The target is a DUF2726 domain-containing protein from Gammaproteobacteria.

Target sequence: MSELVNYSTIGILGAGALFALYKAFKKTPPLSSEENKNEGQVQCTTFLKRALPEEESEKKLYLAVLDQLGECFQVQFGTCISTVLTPVGNAKMPDLAIDILLVDPSDLTPKLAVLLTAGGRVWLNSGSKQLEAAKALGECGIPVISMPKQEFYRSDKLISEILDALEPPAKRKEFFEQVRESIETGA

Starting minibinder sequence: DLKEIREMFREAKKKYNPKDLRDLKKKGKKILKNSKDPKEKKEAIKLLIEIIIRLWQIEEEEKKQ

Computed backbone of the complex, before any changes:
């Protein structure tokens, strides 16, 4: 099945990233749904399928990240923040979807989130909720990159920013090393 | 070149000092920025991710003390 509407021939999707996503589900498409598609289901009147992601700016971001990092990370789009955070006590859960989430495929832990912001007036109206979500994610050890929606993403800068954000805080590590060295030398 | 990147991969797996790993990361980022060969760029990205994973492993080991 050259597979549906969701396939584009864009090179970043032809490779193992889509295959890895399907492997993460551990399922072929349900057999009954394929049979139903072939013979009787001309259209669904209750629900319509949509691409994941559907919006062009989101699609371009997802495809750029998938092309560059999909061999090393599970790349998820639209993950609800409630699936990666658990509230402690009475903490209120932010009600947001994470645009891009990088997950370590070996232990399935979240490693980095990308949040798309809107420029101008839309950003001002929604920015405080995204800042709250970014703070919550960061406090749990999930770094966040916020960037505006764009028609084009510069892959080299995007990947460099992601790789820098994935690194543990260098200043915290340098501080502990400086303190330990000072103690060992009796300074 | 691909041979240099593979040697850097082997170094990344052996190093236990975060400073040495960050120095190796800087070399890998230079290759990524300057290379015109897509194979070199792809391998440089894999190297950089391996270094980052090693840095996290070191931090996790320190936290368990």
């Amino acid at each position: 099945m050259s597979e549906l509407v969701n396939y584009s021939t864009i090179g970043i999707l032809g490779a193992g990233a889509l295959f890895a996503l399907y492997k993460a589900f551990k399922k072929t498409p349900p057999l009954s749904s394929e049979e139903n598609k072939n013979e009787g289901q001309v259209q669904c009147t209750t629900f319509l399928k949509r691409a994941l992601p559907e919006e062009e700016s989101e699609k371009k971001l997802y495809l750029a990240v998938l092309d560059q990092l999909g061999e090393c990370f599970q790349v998820q789009f639209g993950t609800c923040i409630s699936t990666v955070l658990t509230p402690v006590g009475n903490a209120k859960m932010p009600d947001l979807a994470i645009d891009i989430l990088l997950v370590d495929p070996s232990d399935l832990t979240p490693k980095l989130a990308v949040l798309l912001t809107a420029g101008g007036r839309v950003w001002l109206n929604s920015g405080s909720k995204q800042l709250e979500a970014a703070k919550a994610l960061g406090e749990c050890g999930i770094p966040v990159i916020s960037m505006p929606k764009q028609e084009f993403y510069r892959s080299d800068k995007l990947i460099s920013e992601i790789l820098d954000a994935l690194e543990p805080p260098a200043k915290r590590k340098e501080f502990f090393e400086q303190v330990r060295e000072s103690i060992e030398t009796g300074a | 070149d691909l041979k240099e990147i593979r040697e850097m991969f082997r170094e990344a797996k052996k190093k236990y000092n975060p400073k040495d790993l960050r120095d190796l990361k800087k070399k890998g980022k230079k290759i990524l920025k300057n290379s015109k060969d897509p194979k070199e760029k792809k391998e440089a990205i894999k190297l950089l991710i391996e270094i980052i994973i090693r840095l996290w492993q070191i931090e996790e080991e320190e936290k368990k003390q």

All structures and binding effects described here are computed predictions, not experimental measurements.

## Positions 52 and 62

Against the starting design, mutating isoleucine 52 to tyrosine and glutamate 62 to leucine is predicted to give a poorer binder. Originally, the binder's Ile52 rests against target Leu163 and Leu166, while its Glu62 forms a salt bridge with target Lys173. The variant cannot be placed reliably on the target, so no new contacts explain the result. The starting design remains the incumbent.

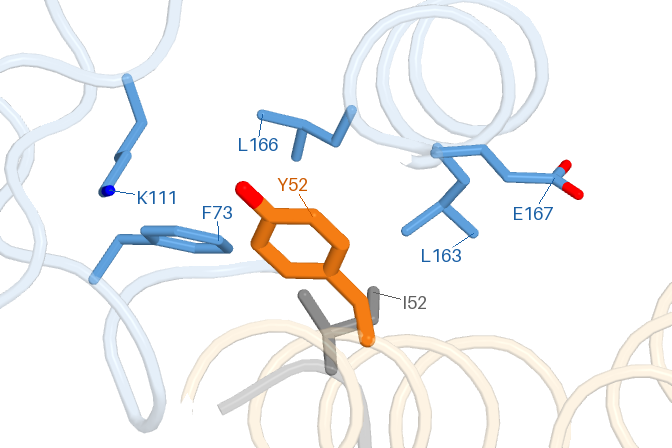
Isoleucine 52 to tyrosine, with the old side chain in gray, the new one in orange, and target residues including Leu163 and Leu166 in blue. Dashes in these pictures mark polar contacts in a single prediction; some don't hold up in repeat predictions, and the text doesn't count them.

## Positions 36 and 42

Changing lysine 36 to glutamine and lysine 42 to glutamine seems to enhance predicted affinity. Binder position 36 lies in a loop, with no lasting target contact before or after. In helix 3, position 42 trades a salt bridge with target Glu71 for hydrogen bonds to the backbone of target Asp67 and Gln68, and binder Glu62 loses its bridge to target Lys173. Glutamine's amide suits backbone bonding, though neither mutation is tested alone. Both are carried forward.

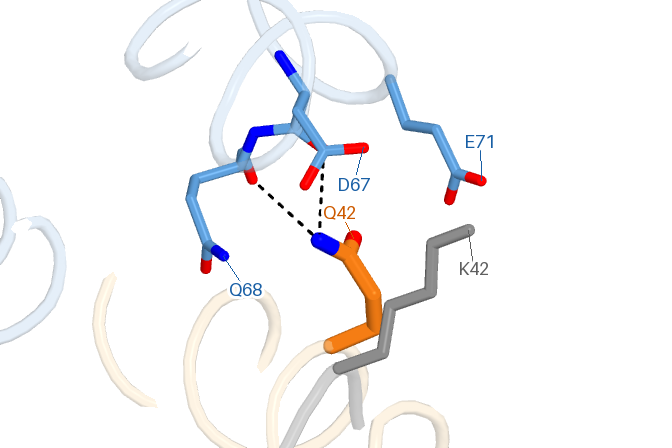
Lysine 42 to glutamine, beside target Asp67, Gln68 and Glu71.

## Position 32

Engineered into the incumbent, the leucine 32 to histidine mutation tightens modelled binding. In helix 2, the leucine only grazes target Ile159, and the histidine only grazes target Gln68, so direct contacts explain little. The benefit may arise elsewhere: binder Arg22 gains a hydrogen bond to the backbone of target Pro169, and binder Ile49 and Trp56 settle against target Leu69 and Phe73, respectively. His32 is kept.

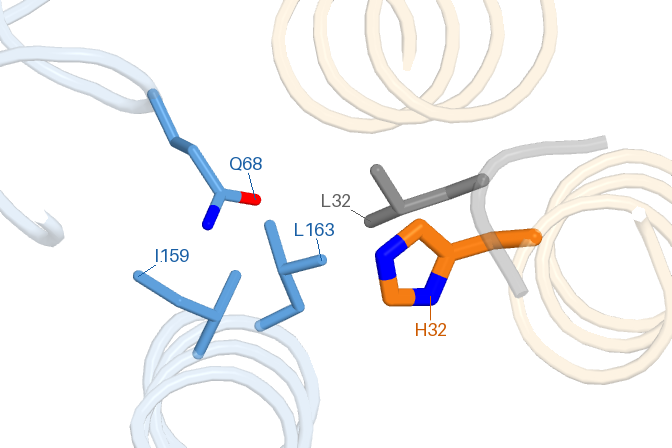
Leucine 32 to histidine, with target Gln68, Ile159 and Leu163.

## Position 53

With isoleucine 53 mutated to arginine, the binder is expected to bind far more readily. The isoleucine, in helix 3, has no consistent partner on the target. Arginine forms a salt bridge with target Asp104 and a hydrogen bond to the backbone of target Cys72. Its length and positive charge apparently put an idle position to work, outweighing losses such as the bridge from binder Lys19 to target Glu181. This variant becomes the incumbent.

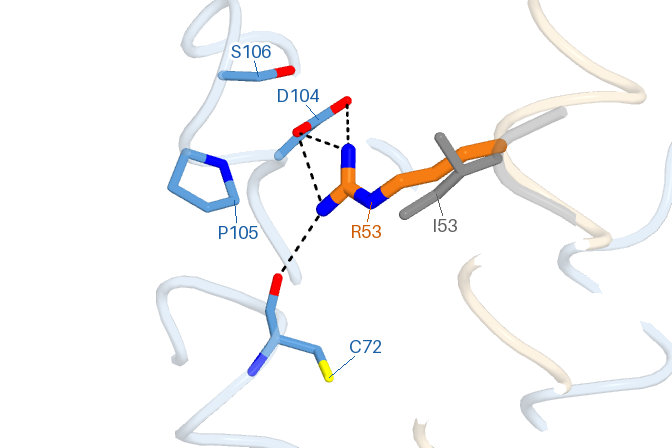
Isoleucine 53 to arginine, with target Cys72, Asp104, Pro105 and Ser106.

## Positions 32 and 52

For the variant combining histidine 32 to leucine with isoleucine 52 to methionine, the computed verdict is a severely impaired binder. Position 32 gives up its contact with target Asp156, while Met52 meets target Leu163 and Leu166 just as isoleucine does. Elsewhere, binder Arg22 loses its backbone hydrogen bonds to target Pro168 and Pro169, and binder Lys25 its bridge to target Asp164. Undoing the earlier histidine mutation plausibly contributes, as may methionine's flexibility. Neither mutation is kept.

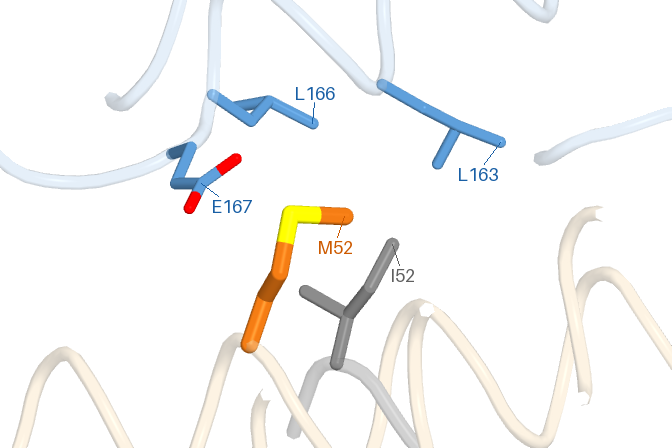
Isoleucine 52 to methionine, with target Leu163, Leu166 and Glu167.

## Positions 22 and 42

Changing arginine 22 to glutamate and glutamine 42 to asparagine seems to hurt predicted binding badly. From helix 2, Arg22 pairs with target Glu167 and hydrogen-bonds to the backbone of target Pro168 and Pro169. Glutamate loses these interactions and brings a negative charge near Glu167. Meanwhile, the shorter Asn42 loses the hydrogen bond to the backbone of target Gln68. Repulsion and reduced reach may both matter, and the incumbent stays.

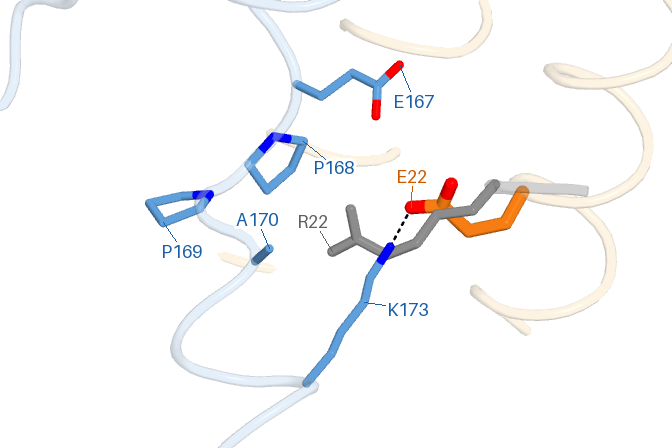
Arginine 22 to glutamate, with target Glu167, Pro168, Pro169 and Ala170.

## Positions 25 and 48

Against the incumbent, lysine 25 to alanine together with leucine 48 to isoleucine is predicted to make a better binder. Alanine in helix 2 surrenders salt bridges to target Asp164 and Glu167, but nearby binder Lys29 picks up Glu167 and also leans on target Leu163. In helix 3, position 48 touches Leu163 with either side chain. Lys29 may be compensating for Lys25, or isoleucine may fit better, but the effects cannot be separated. Both mutations join the incumbent.

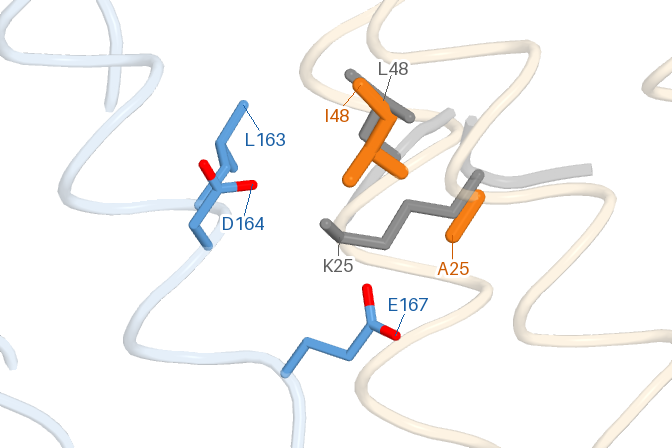
Lysine 25 to alanine and leucine 48 to isoleucine, with target Leu163, Asp164 and Glu167.

## Position 49

Isoleucine 49 to valine seems to leave computed affinity intact. This helix 3 isoleucine lies against target Cys72, Phe73 and Leu163. Valine, one carbon smaller, retains Cys72 and Phe73 but no longer reaches Leu163, suggesting that this particular contact is dispensable. The incumbent keeps Ile49.

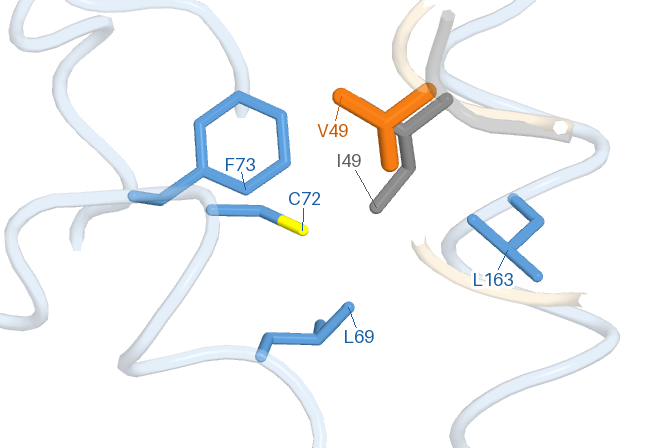
Isoleucine 49 to valine, with target Leu69, Cys72, Phe73 and Leu163.

## Positions 45 and 55

Introduced together, isoleucine 45 to phenylalanine and leucine 55 to isoleucine greatly loosen modelled binding. Both sit in helix 3. Ile45 touches target Ile159, whereas phenylalanine also reaches target Leu69, Cys72 and Leu163. Position 55 stays against target Pro168. However, binder His32 loses target Asp156 and Ile159, and binder Lys41 loses its bridge to Asp156. The bulky ring may gain contacts by displacing its neighbors, although Ile55 could share the blame. The variant is dropped.

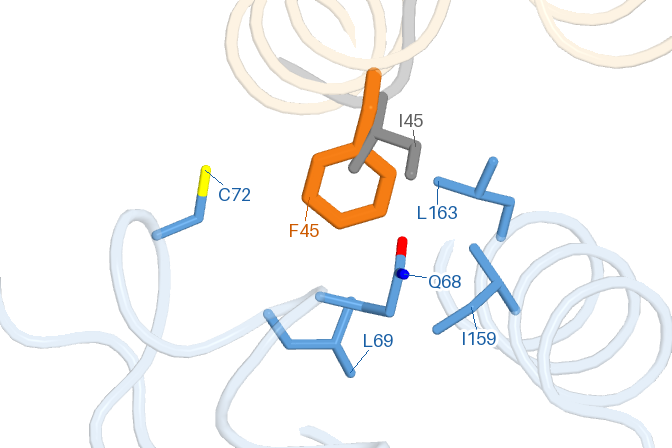
Isoleucine 45 to phenylalanine, with target Leu69, Cys72, Ile159 and Leu163.

## Position 32

With histidine 32 changed to phenylalanine, the binder is expected to bind about as before. Both rings lie against target Asp156 and Ile159, but only histidine hydrogen-bonds to target Ser160. Given histidine's earlier advantage over leucine, a flat ring may matter more here than that bond. His32 stays.

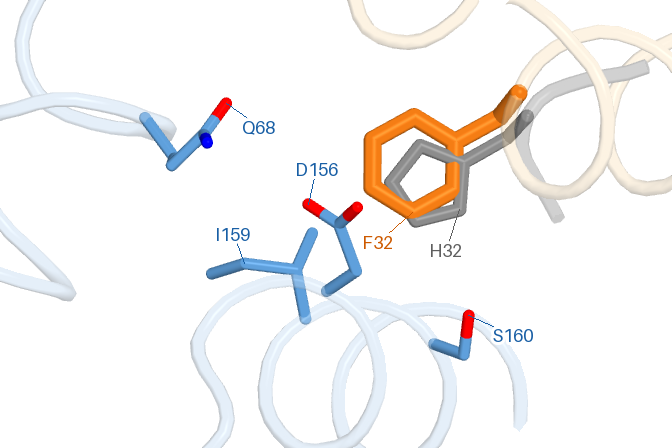
Histidine 32 to phenylalanine, with target Asp156, Ile159 and Ser160.

## Position 53

For the arginine 53 to lysine variant, the predicted verdict is an equivalent binder. Lysine preserves the salt bridge with target Asp104 while losing the backbone hydrogen bond to target Cys72. This points to positive charge as the main requirement. The incumbent retains Arg53.

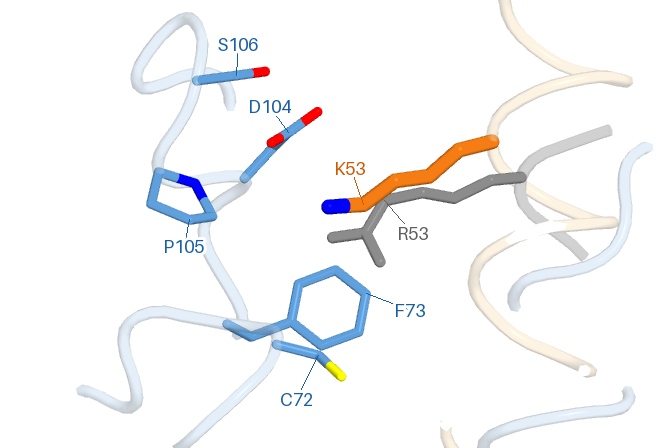
Arginine 53 to lysine, with target Cys72, Phe73 and Asp104.

## Positions 48 and 62

Changing isoleucine 48 to valine and glutamate 62 to aspartate seems to do little to modelled binding. Each side chain shortens but keeps its chemistry. Val48 still meets target Leu163, and Asp62, near the end of helix 3, maintains the salt bridge that Glu62 now makes with target Lys171. These preserved contacts probably explain the tolerance. Neither mutation is adopted.

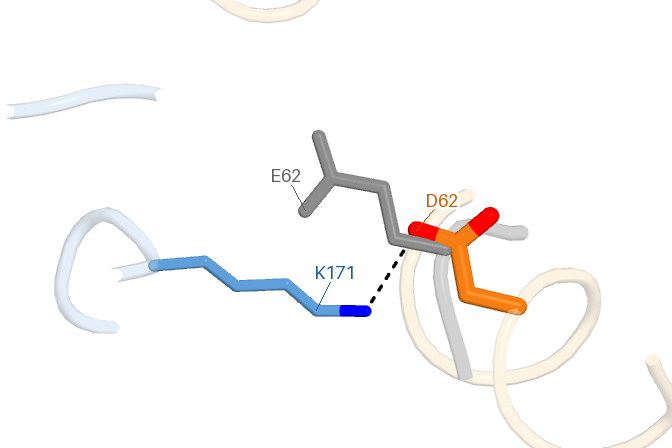
Glutamate 62 to aspartate, beside target Lys171.

## Position 29

Against the incumbent, lysine 29 to isoleucine is predicted to yield a poorer binder. Lysine offers both a hydrocarbon stem, suited to its contact with target Leu163, and a charged tip that pairs with target Asp164 and Glu167. Isoleucine touches Leu163 and Asp164 but cannot form salt bridges, which likely leaves this acidic patch less well matched. Lys29 stays.

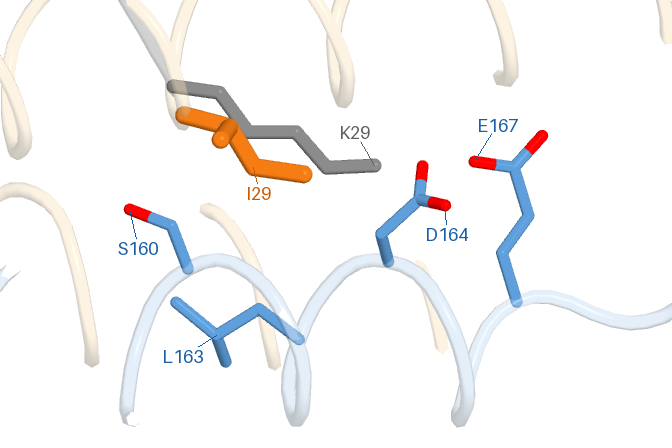
Lysine 29 to isoleucine, with target Leu163, Asp164 and Glu167.

## Position 62

Glutamate 62 to alanine seems to preserve predicted affinity. Glutamate pairs with target Lys171 but also sits near the like-charged target Glu174, whereas alanine makes no persistent contact. The lost attraction and relieved repulsion may cancel, or this peripheral bridge may simply be worth little. The incumbent is unchanged.

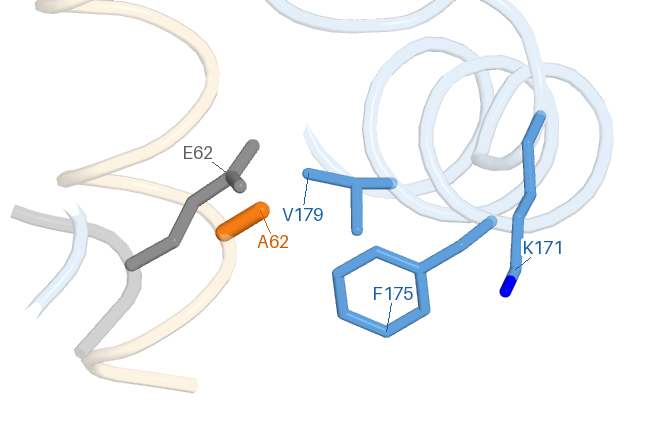
Glutamate 62 to alanine, with target Lys171, Phe175 and Val179.

## Positions 19 and 32

Built into the incumbent, lysine 19 to glutamate and histidine 32 to phenylalanine leave computed binding about the same. Position 19, in helix 2, merely brushes target Gln178 before and target Ala170 after, so its charge probably matters little. Phe32 again holds the contacts with target Asp156 and Ile159 without the bond to Ser160. Neither mutation is carried forward.

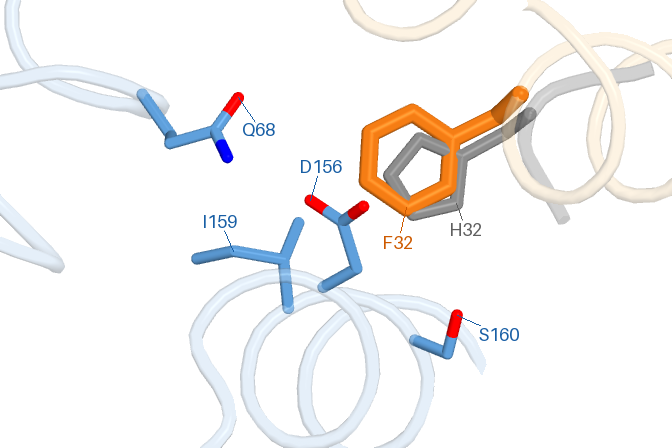
Histidine 32 to phenylalanine, with target Gln68, Asp156, Ile159 and Ser160.

## The resulting design

The best design combines lysine 25 to alanine, leucine 32 to histidine, lysine 36 to glutamine, lysine 42 to glutamine, leucine 48 to isoleucine and isoleucine 53 to arginine. It is predicted to bind far better than the starting design, with a confidently modelled interface.

Final sequence: DLKEIREMFREAKKKYNPKDLRDLAKKGKKIHKNSQDPKEKQEAIKLIIEIIRRLWQIEEEEKKQ

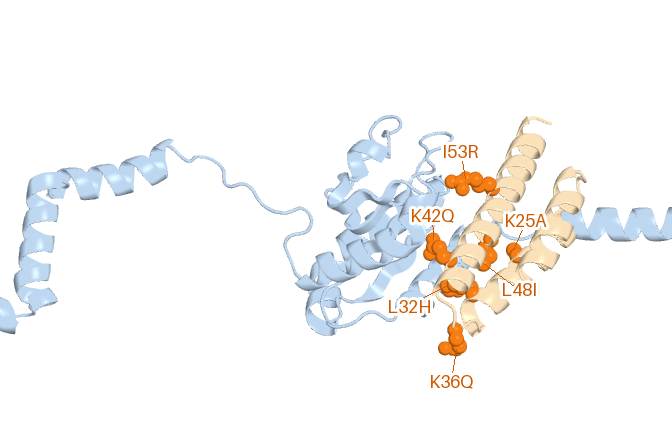
The final complex, with the target in pale blue, the binder in pale orange, and side chains that differ from the start as orange spheres.

The predictions favor a hydrophobic face on binder helix 3, where Ile45, Ile48, Ile49, Ile52, Leu55 and Trp56 cover target Cys72, Phe73, Ile159, Leu163, Leu166 and Pro168. Valine is tolerated at binder positions 48 and 49.

Around that face, they favor positive charges facing the target's acids: arginine or lysine at 53 for Asp104, lysine at 29 for Asp164 and Glu167, and probably arginine at 22 for Glu167 and the adjoining backbone. They also favor histidine or phenylalanine at binder position 32 and, less certainly, glutamine at 42 to reach the backbone of target Gln68. Binder positions 19 and 62 appear permissive, and Lys25 is dispensable.

The predictions argue against replacing the binder's Lys29 with a purely hydrophobic residue. Glutamate at 22, asparagine at 42, phenylalanine at 45, tyrosine or methionine at 52 and isoleucine at 55 also call for caution, although each appears only alongside another mutation.